# Tuning a nanobody against molybdopterin synthase

The target is the catalytic subunit of a bacterial molybdopterin synthase.

Target sequence: MTDLNALVAKIKKETDPDKVGMIVCHNGVVRGTTRAGEKAEFLEIDADWNAWREIIAEMRQAPGISAVEAHLFTGRRQVGDDVMLVAVAGDIRENVFPVFETTVNRLKKEAVRKKEGLSPVR

Starting nanobody, numbered sequentially along the chain: QVQLAESGGGLVQPGGSLRLSCSASGGTFIAIWNGWYRQAPGKQRELVASILLLDRVYTNYADSVKGRFTISRDNVEKRVYLEMNNLKPEDTAVYYCNAEIKKVQYWGQGTQVTVSS

The predicted pose of the binder on its target:
């Protein structure tokens, strides 16, 4: 089972502890309303995996970054289910926070496709 | 191989201004991170300002220079600048340009800035 604890454990196992001062995590979940305020029952998720891999590879090269780990739950996801997990590890906030923000934003915009399943009329 | 060169240092009175420039040669200038460091006599080298190019531009400054120094980058001319205003004697140091490209750090030879009456 993939969850943030698993990503964090992997990072701690695989990175040099002398170079990691923080790990920042994102746990995206399905919200019961759309950004427009409509009721949603589920989310359909797929990905452009080439874009996904390219973005992660680029972010790993940023200064002070030791790891960029991400997981996408594809297919139909119910309200409250996880959608996307991201963990970025590195030395200090000034290096990690920008890369974390950019990673989440680029993955969502360029690699992840989602379609909301709205509540039926009744 | 990428080589960095600083210019614009010199002697200036307190309250004065200088503009440092850093240029790169020997390859393409595709650093996503650039920094200015300084080292005063008898002190450790310290980061003064940095610029990080991701989906937008991020800048960061040492507390001692916030509001007085500005880092910027010209991607067309392939230069990084440090505008230094309201200079103080404690800003006296050798200033180094730094770039990180794919986890490899490149350093210039440094330029002396002296703030003195």
């Amino acid at each position: 089972m993939t969850d943030l604890n698993a990503l964090v454990a992997k990072i701690k196992k695989e990175t040099d502890p002398d170079k990691v001062g923080m790990i920042v995590c994102h746990n995206g979940v399905v919200r019961g309303t759309t950004r427009a305020g409509e009721k949603a029952e589920f989310l359909e998720i797929d990905a452009d995996w080439n874009a996904w891999r390219e973005i992660i590879a680029e972010m790993r090269q940023a200064p002070g970054i030791s790891a960029v780990e991400a997981h996408l739950f594809t297919g139909r996801r119910q309200v409250g289910d996880d959608v996307m997990l991201v963990a970025v590890a590195g030395d200090i906030r000034e290096n990690v926070f920008p890369v974390f923000e950019t990673t989440v934003n680029r993955l969502k915009k360029e690699a992840v496709r989602k379609k909301e399943g709205l509540s039926p009329v009744r | 191989q990428v080589q960095l060169a600083e210019s614009g240092g010199g002697l200036v009175q307190p309250g004065g201004s200088l503009r440092l420039s850093c240029s790169a040669s020997g390859g393409t200038f595709i650093a996503i991170w650039n920094g200015w460091y300084r080292q005063a006599p008898g002190k450790q080298r310290e980061l003064v300002a940095s610029i990080l190019l991701l989906d937008r531009v991020y800048t960061n400054y040492a507390d001692s220079v916030k509001g007085r120094f500005t880092i910027s980058r010209d991607n067309v001319e392939k230069r990084v600048y440090l505008e230094m205003n309201n200079l103080k004697p404690e800003d006296t140091a050798v200033y180094y340009c730094n770039a990180e490209i794919k986890k490899v750090q490149y350093w210039g030879q440094g330029t002396q800035v002296t703030v003195s009456s």

Every structure and binding effect here is computed, and none has been measured.

## Round 1

Q: The binder's L54 rests against target P98, V99 and T102, and its D55 hydrogen-bonds to T102. Is L54→Y/D55→T predicted to bind better?

A: No, far worse, and the model cannot place it reliably. Tyrosine may be too bulky for the leucine's spot, or threonine may be a poor substitute for aspartate.

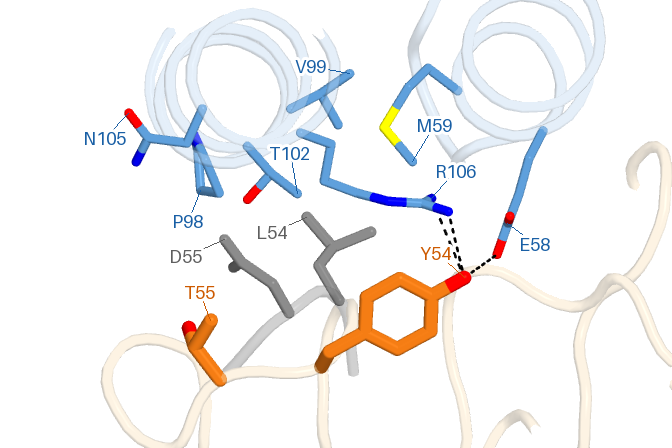
L54→Y/D55→T near target P98, V99 and T102, with old side chains gray, new ones orange and target residues blue. These views use one predicted model apiece and draw its polar contacts as dashes; the description keeps to bonds found in a majority of the models.

## Round 2

Q: Binder R56 forms a salt bridge with target E101, while binder Y58 hydrogen-bonds to E101 and touches P98. Does R56→K/Y58→L raise, lower or preserve predicted binding?

A: It lowers it sharply, leaving no dependable pose. Lysine keeps the charge but may not match arginine's reach, and leucine lacks a flat ring to lay against proline.

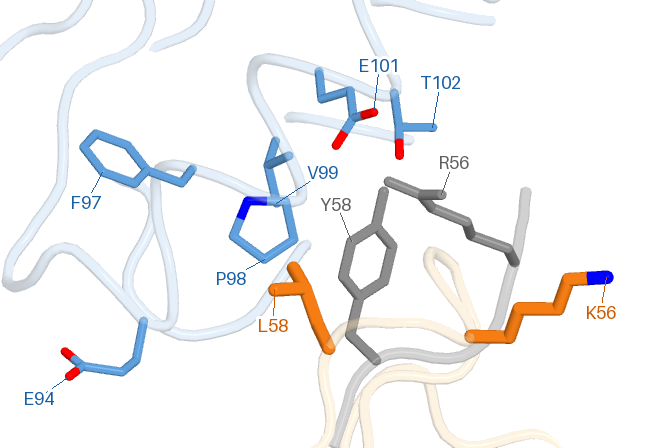
R56→K/Y58→L near target P98 and E101, overlaid on the earlier design's pose.

## Round 3

Q: Binder I32 touches target A62 and P63, Y58 meets P98 and E101, and K102 grazes Q61. Does I32→M/Y58→F/K102→R gain or lose predicted affinity?

A: It gains, and becomes the current lead. M32 touches A62, R102 still grazes Q61, and binder L52 now reaches P63. F58 stays against P98 without the hydrogen bond, suggesting that the ring matters more than the hydroxyl, though no single mutation can take the credit.

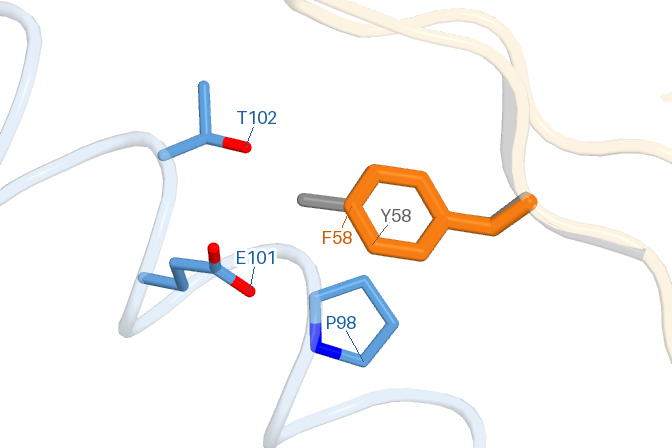
Y58→F beside target P98, E101 and T102.

## Round 4

Q: Binder L52 contacts target P63 and P98, L54 covers P98, V99 and T102, and R102 brushes Q61. What does L52→M/L54→F/R102→S do to predicted affinity?

A: It falls steeply, and the placement becomes uncertain. Both leucine replacements are hydrophobic, so this patch may need a particular shape as well as a greasy partner. Shortening R102 could also contribute.

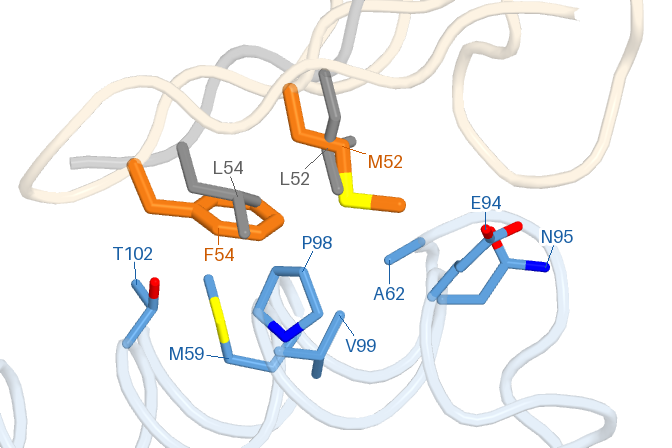
L52→M/L54→F near target P98, V99 and T102.

## Round 5

Q: Binder D55 hydrogen-bonds to target T102, R56 pairs with E101, and F58 lies against P98. Is D55→A/R56→L/F58→Y predicted to be the better binder?

A: No, it is worse. Y58 regains its hydrogen bond to E101, but A55 only skims T102 and L56 has no lasting contact. The lost polar interactions probably outweigh the restored one.

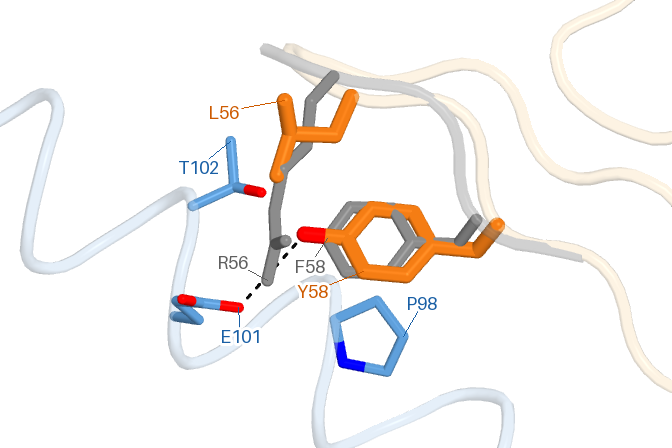
R56→L/F58→Y near target P98, E101 and T102.

## Round 6

Q: Consider W33→I/D55→Y, where binder W33 touches target P63 and D55 bonds to T102. Does predicted binding rise, fall or hold?

A: It falls a long way, with no trustworthy pose. A large ring may not fit where the short aspartate meets the target helix, though I33 could share the blame.

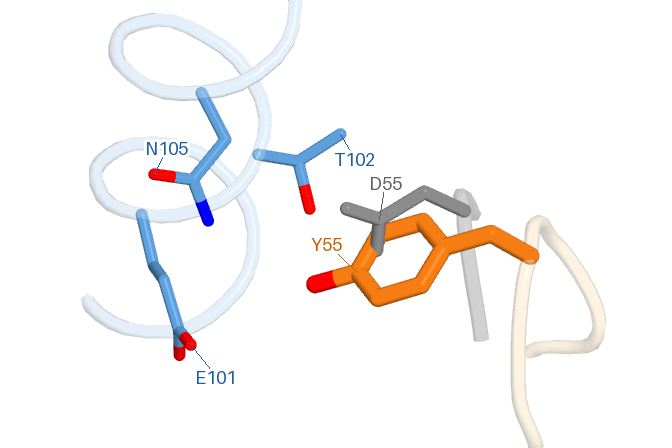
D55→Y near target E101, T102 and N105, overlaid on the earlier design's pose.

## Round 7

Q: Binder L52 touches both target prolines, P63 and P98. R102 grazes Q61, while K103 touches Q61 and hydrogen-bonds to the backbone of A62 and I65. Does L52→M/R102→I/K103→Y gain or lose predicted affinity?

A: It loses heavily, and no clear pose emerges. Lysine's amine can donate hydrogen bonds to several backbone carbonyls at once, which tyrosine cannot. That is a plausible cause, although two other residues change too.

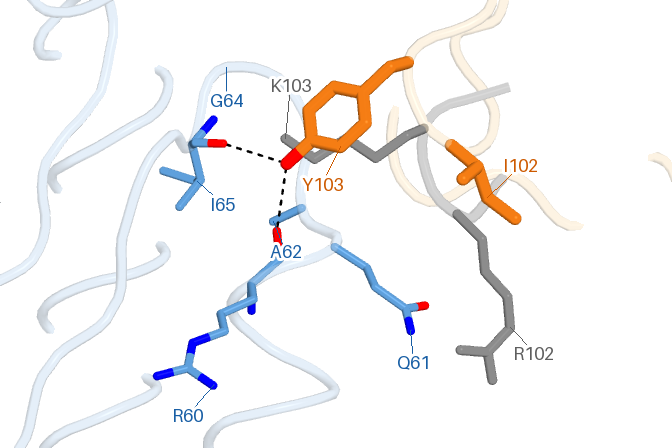
R102→I/K103→Y near target Q61, A62 and I65.

## Round 8

Q: Binder L52 and F58 both contact target P98, L52 also reaches P63, and R56 pairs with E101. What does L52→S/R56→S/F58→L do to predicted affinity?

A: It drops sharply, and the model finds no convincing placement. All three side chains shrink, probably giving up both hydrophobic cover and the salt bridge.

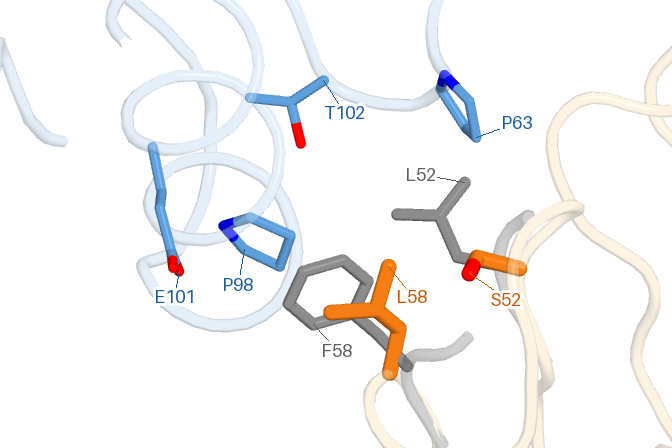
L52→S/F58→L near target P63, P98 and E101, overlaid on the earlier design's pose.

## Round 9

Q: Binder F29 has no consistent target contact, and W33 leans on target P63. Is F29→K/W33→Q predicted to bind better?

A: Yes, and it becomes the current lead. Q33 still touches P63, while K29 makes no lasting contact. Binder M32 now reaches P63 too, and R102 settles against Q61. The slimmer glutamine may let its neighbours move closer, but its effect cannot be separated from that of K29.

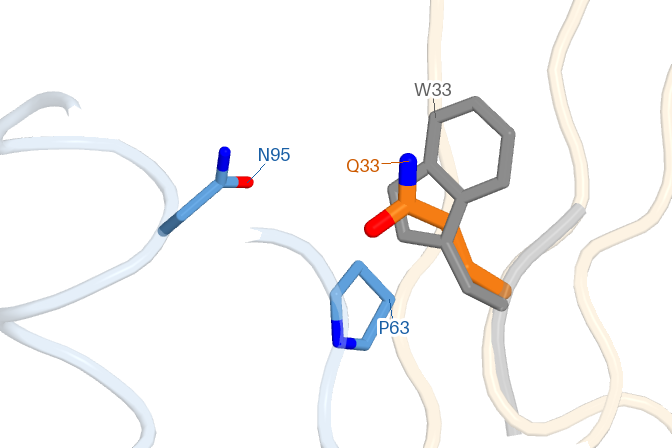
W33→Q beside target P63 and N95.

## Round 10

Q: Consider Q33→N/D55→N, with binder Q33 against target P63 and D55 bonded to T102. Does it raise, lower or preserve predicted binding?

A: It lowers it greatly, leaving the pose in doubt. Both changes look mild, but N33 may be too short for P63, and N55 gives up a negative charge.

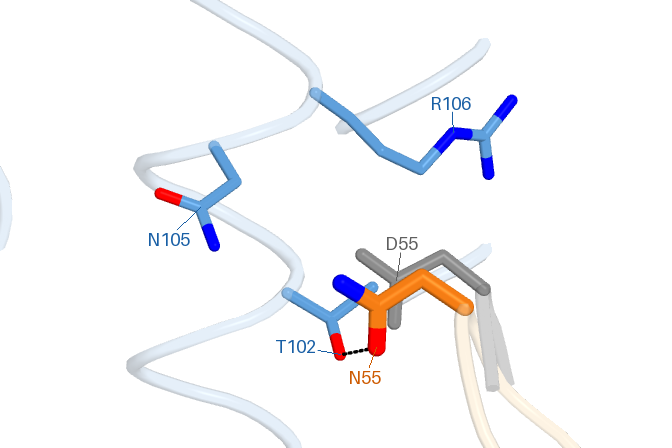
D55→N near target T102, N105 and R106.

## Round 11

Q: Binder L52 spans target P63 and P98, D55 bonds to T102, and F58 touches P98. Does L52→Q/D55→N/F58→Y gain or lose predicted affinity?

A: It loses a great deal. N55 keeps the hydrogen bond to T102 and adds one involving backbone, and Y58 bonds to E101. However, Q52 only brushes P63, E94 and P98, and binder R102 loses its hold on Q61. Extra hydrogen bonds apparently cannot make up for looser packing or the missing charge.

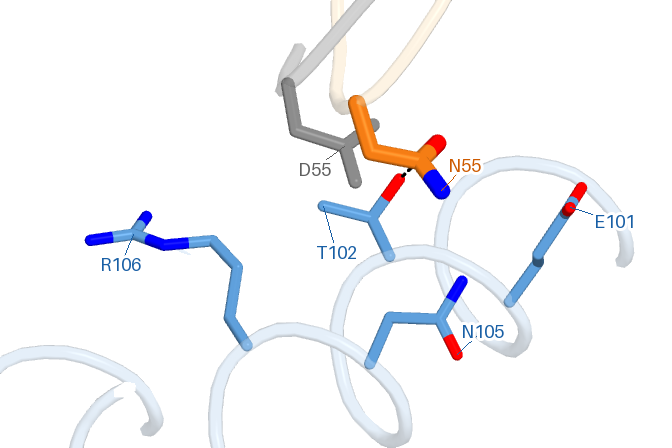
D55→N near target E101, T102, N105 and R106.

## Round 12

Q: Binder D55 bonds to target T102, F58 lies against P98, and E100 touches P63. What does D55→T/F58→L/E100→R do to predicted affinity?

A: It plunges, with no reliable pose. T55 and L58 each appeared in an earlier large loss, so the charge reversal at binder position 100 need not be the cause.

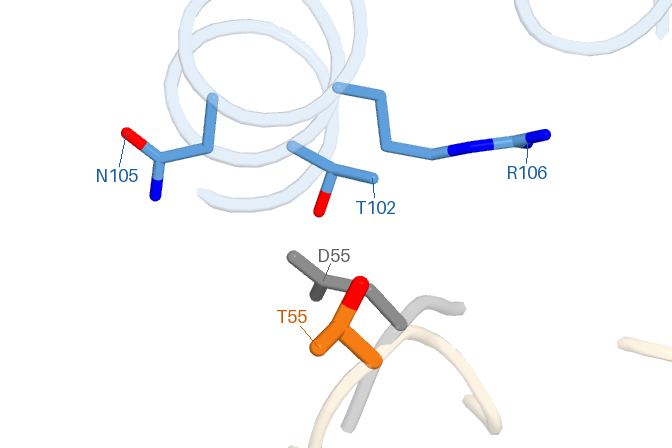
D55→T near target T102, N105 and R106, overlaid on the earlier design's pose.

## Round 13

Q: Binder L52 contacts target P63 and P98, R56 pairs with E101, and R102 touches Q61. Is L52→I/R56→Y/R102→L predicted to be the better binder?

A: No, it is far worse and cannot be placed with confidence. Tyrosine cannot form the salt bridge, and isoleucine's earlier branch point may fit poorly between the prolines.

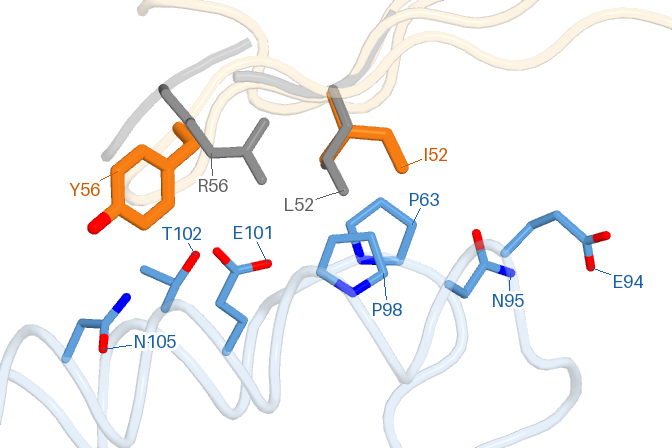
L52→I/R56→Y near target P63, P98 and E101, overlaid on the earlier design's pose.

## Round 14

Q: Consider M32→R/Q33→W/L52→R. All three binder residues touch target P63, with M32 also on A62 and L52 on P98. Does predicted binding rise, fall or hold?

A: It falls sharply, and the pose is unresolved. Earlier leads accommodated W33, so suspicion falls on the arginines, which bring charge to a largely nonpolar patch.

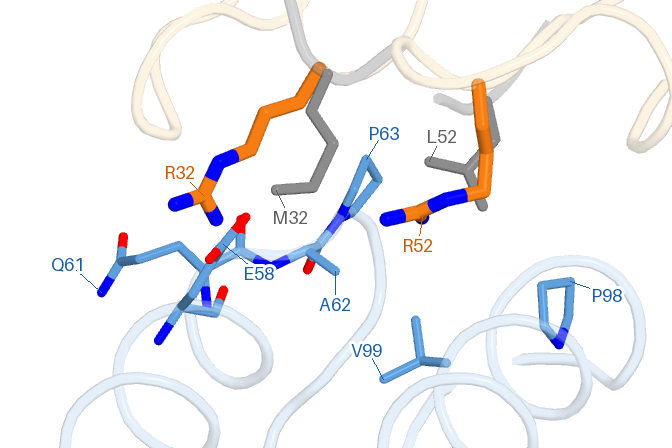
M32→R/L52→R near target A62, P63 and P98, overlaid on the earlier design's pose.

## Round 15

Q: Binder L54 covers target P98, V99 and T102, D55 bonds to T102, and R102 touches Q61. Does L54→M/D55→E/R102→K gain or lose predicted affinity?

A: It loses badly. M54 keeps leucine's contacts and adds target M59. E55 trades the T102 hydrogen bond for a salt bridge with target K109, and K102 only grazes Q61. The lost bond may matter, but these contacts do not readily explain so large a drop.

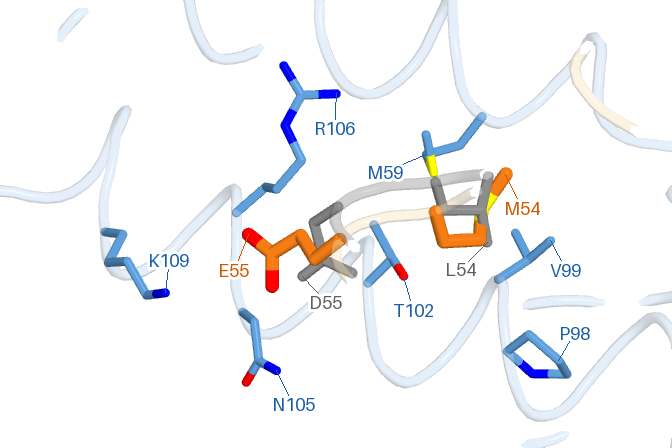
L54→M/D55→E near target M59, P98, T102 and K109.

## Round 16

Q: Binder L52 sits against target P63 and P98, and E100 also touches P63. What does L52→R/E100→D do to predicted affinity?

A: It lowers it steeply, without a credible pose. As in round 14, a long, charged arginine probably suits the prolines poorly, though D100 is not tested alone.

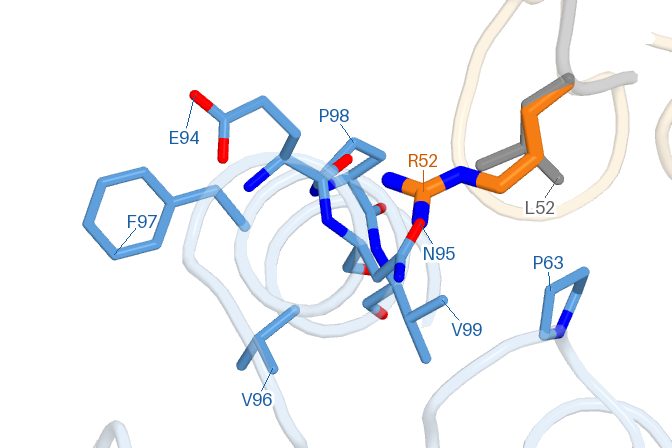
L52→R near target P63, E94 and P98, overlaid on the earlier design's pose.

## Round 17

Q: Binder E100 touches target P63, while binder L53 and Q105 have no stable target contact. Is L53→V/E100→N/Q105→D predicted to bind better?

A: Yes, and it becomes the current lead. N100 still touches P63, and V53 and D105 still lack steady contacts. Binder F58 now meets E101, while M32 loses P63. Binder K103 lies against A62, and its backbone hydrogen bond shifts from A62 to R60. A neutral residue may suit P63 better, or the loops may have settled differently; the contacts do not single out a cause.

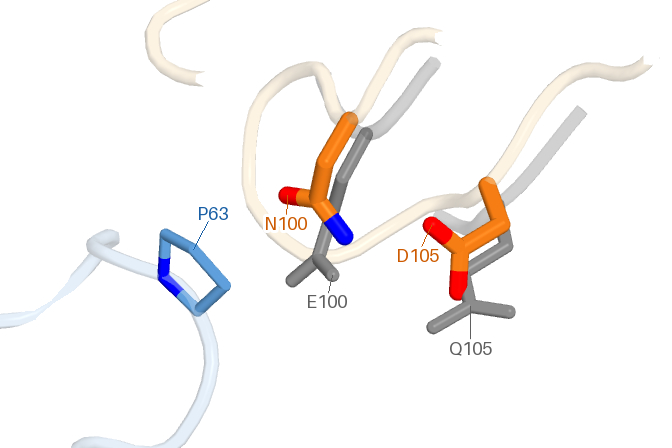
E100→N/Q105→D with target P63.

## Round 18

Q: Binder R56 pairs with target E101, and F58 touches P98 and E101. K103 bonds to the backbone of R60 and I65 while touching Q61 and A62. Does R56→G/F58→Q/K103→R raise, lower or preserve predicted binding?

A: It lowers it drastically, leaving the placement uncertain. The salt bridge and the aromatic ring both go, and arginine's broad tip may not fit where lysine's compact amine does.

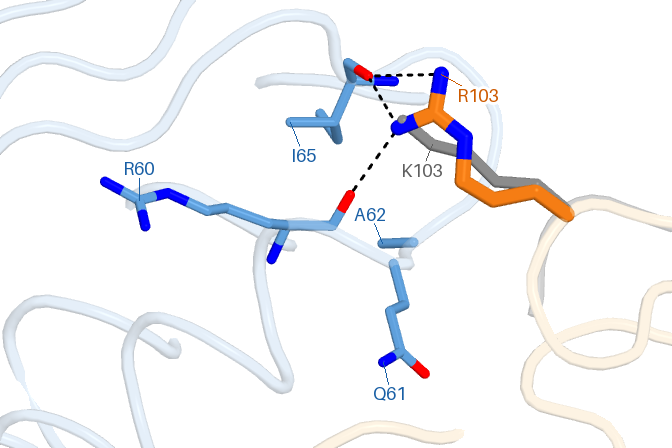
K103→R near target R60, Q61, A62 and I65.

## What this target wants

The best design comes from round 17 and is predicted to bind far better than the start, with a confidently modelled interface. It carries F29→K/I32→M/W33→Q/L53→V/Y58→F/E100→N/K102→R/Q105→D.

Final sequence: QVQLAESGGGLVQPGGSLRLSCSASGGTKIAMQNGWYRQAPGKQRELVASILVLDRVFTNYADSVKGRFTISRDNVEKRVYLEMNNLKPEDTAVYYCNANIRKVDYWGQGTQVTVSS

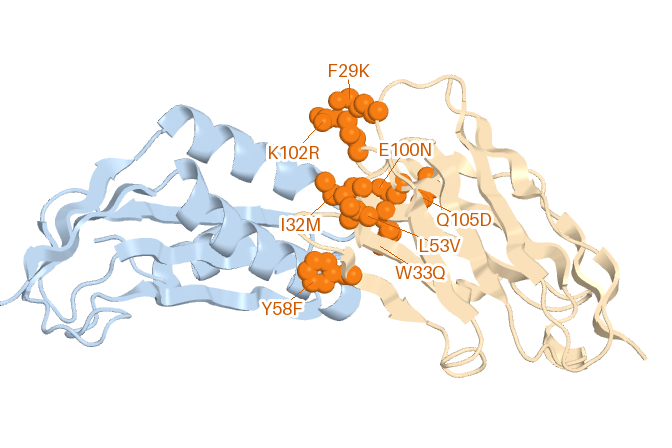
The whole final complex, with the target pale blue, the binder pale orange and side chains that differ from the start as orange spheres.

Mutations always come in groups here, so the preferences at each position are inferences.

Along the target helix, the predictions favor leucines at binder positions 52 and 54, covering P98, V99, T102 and nearby P63, with phenylalanine at 58 against P98. They also favor binder R56 for the salt bridge to E101 and D55 for the hydrogen bond to T102, even though D55 sits near the like-charged E101. Framework N60 touches target E94 but is never varied.

Around the target's R60 to I65 stretch, the predictions favor binder K103 for hydrogen bonds to the backbone. The neighbouring positions allow more change: the best design has uncharged M32, Q33 and N100 against target A62 and P63, and R102 against Q61.

The predictions argue against bringing charge to the two prolines, removing the ring at binder position 58, or replacing L52, L54, D55, R56 or K103. Every variant that alters one of those five fares worse, even when the replacement is chemically similar.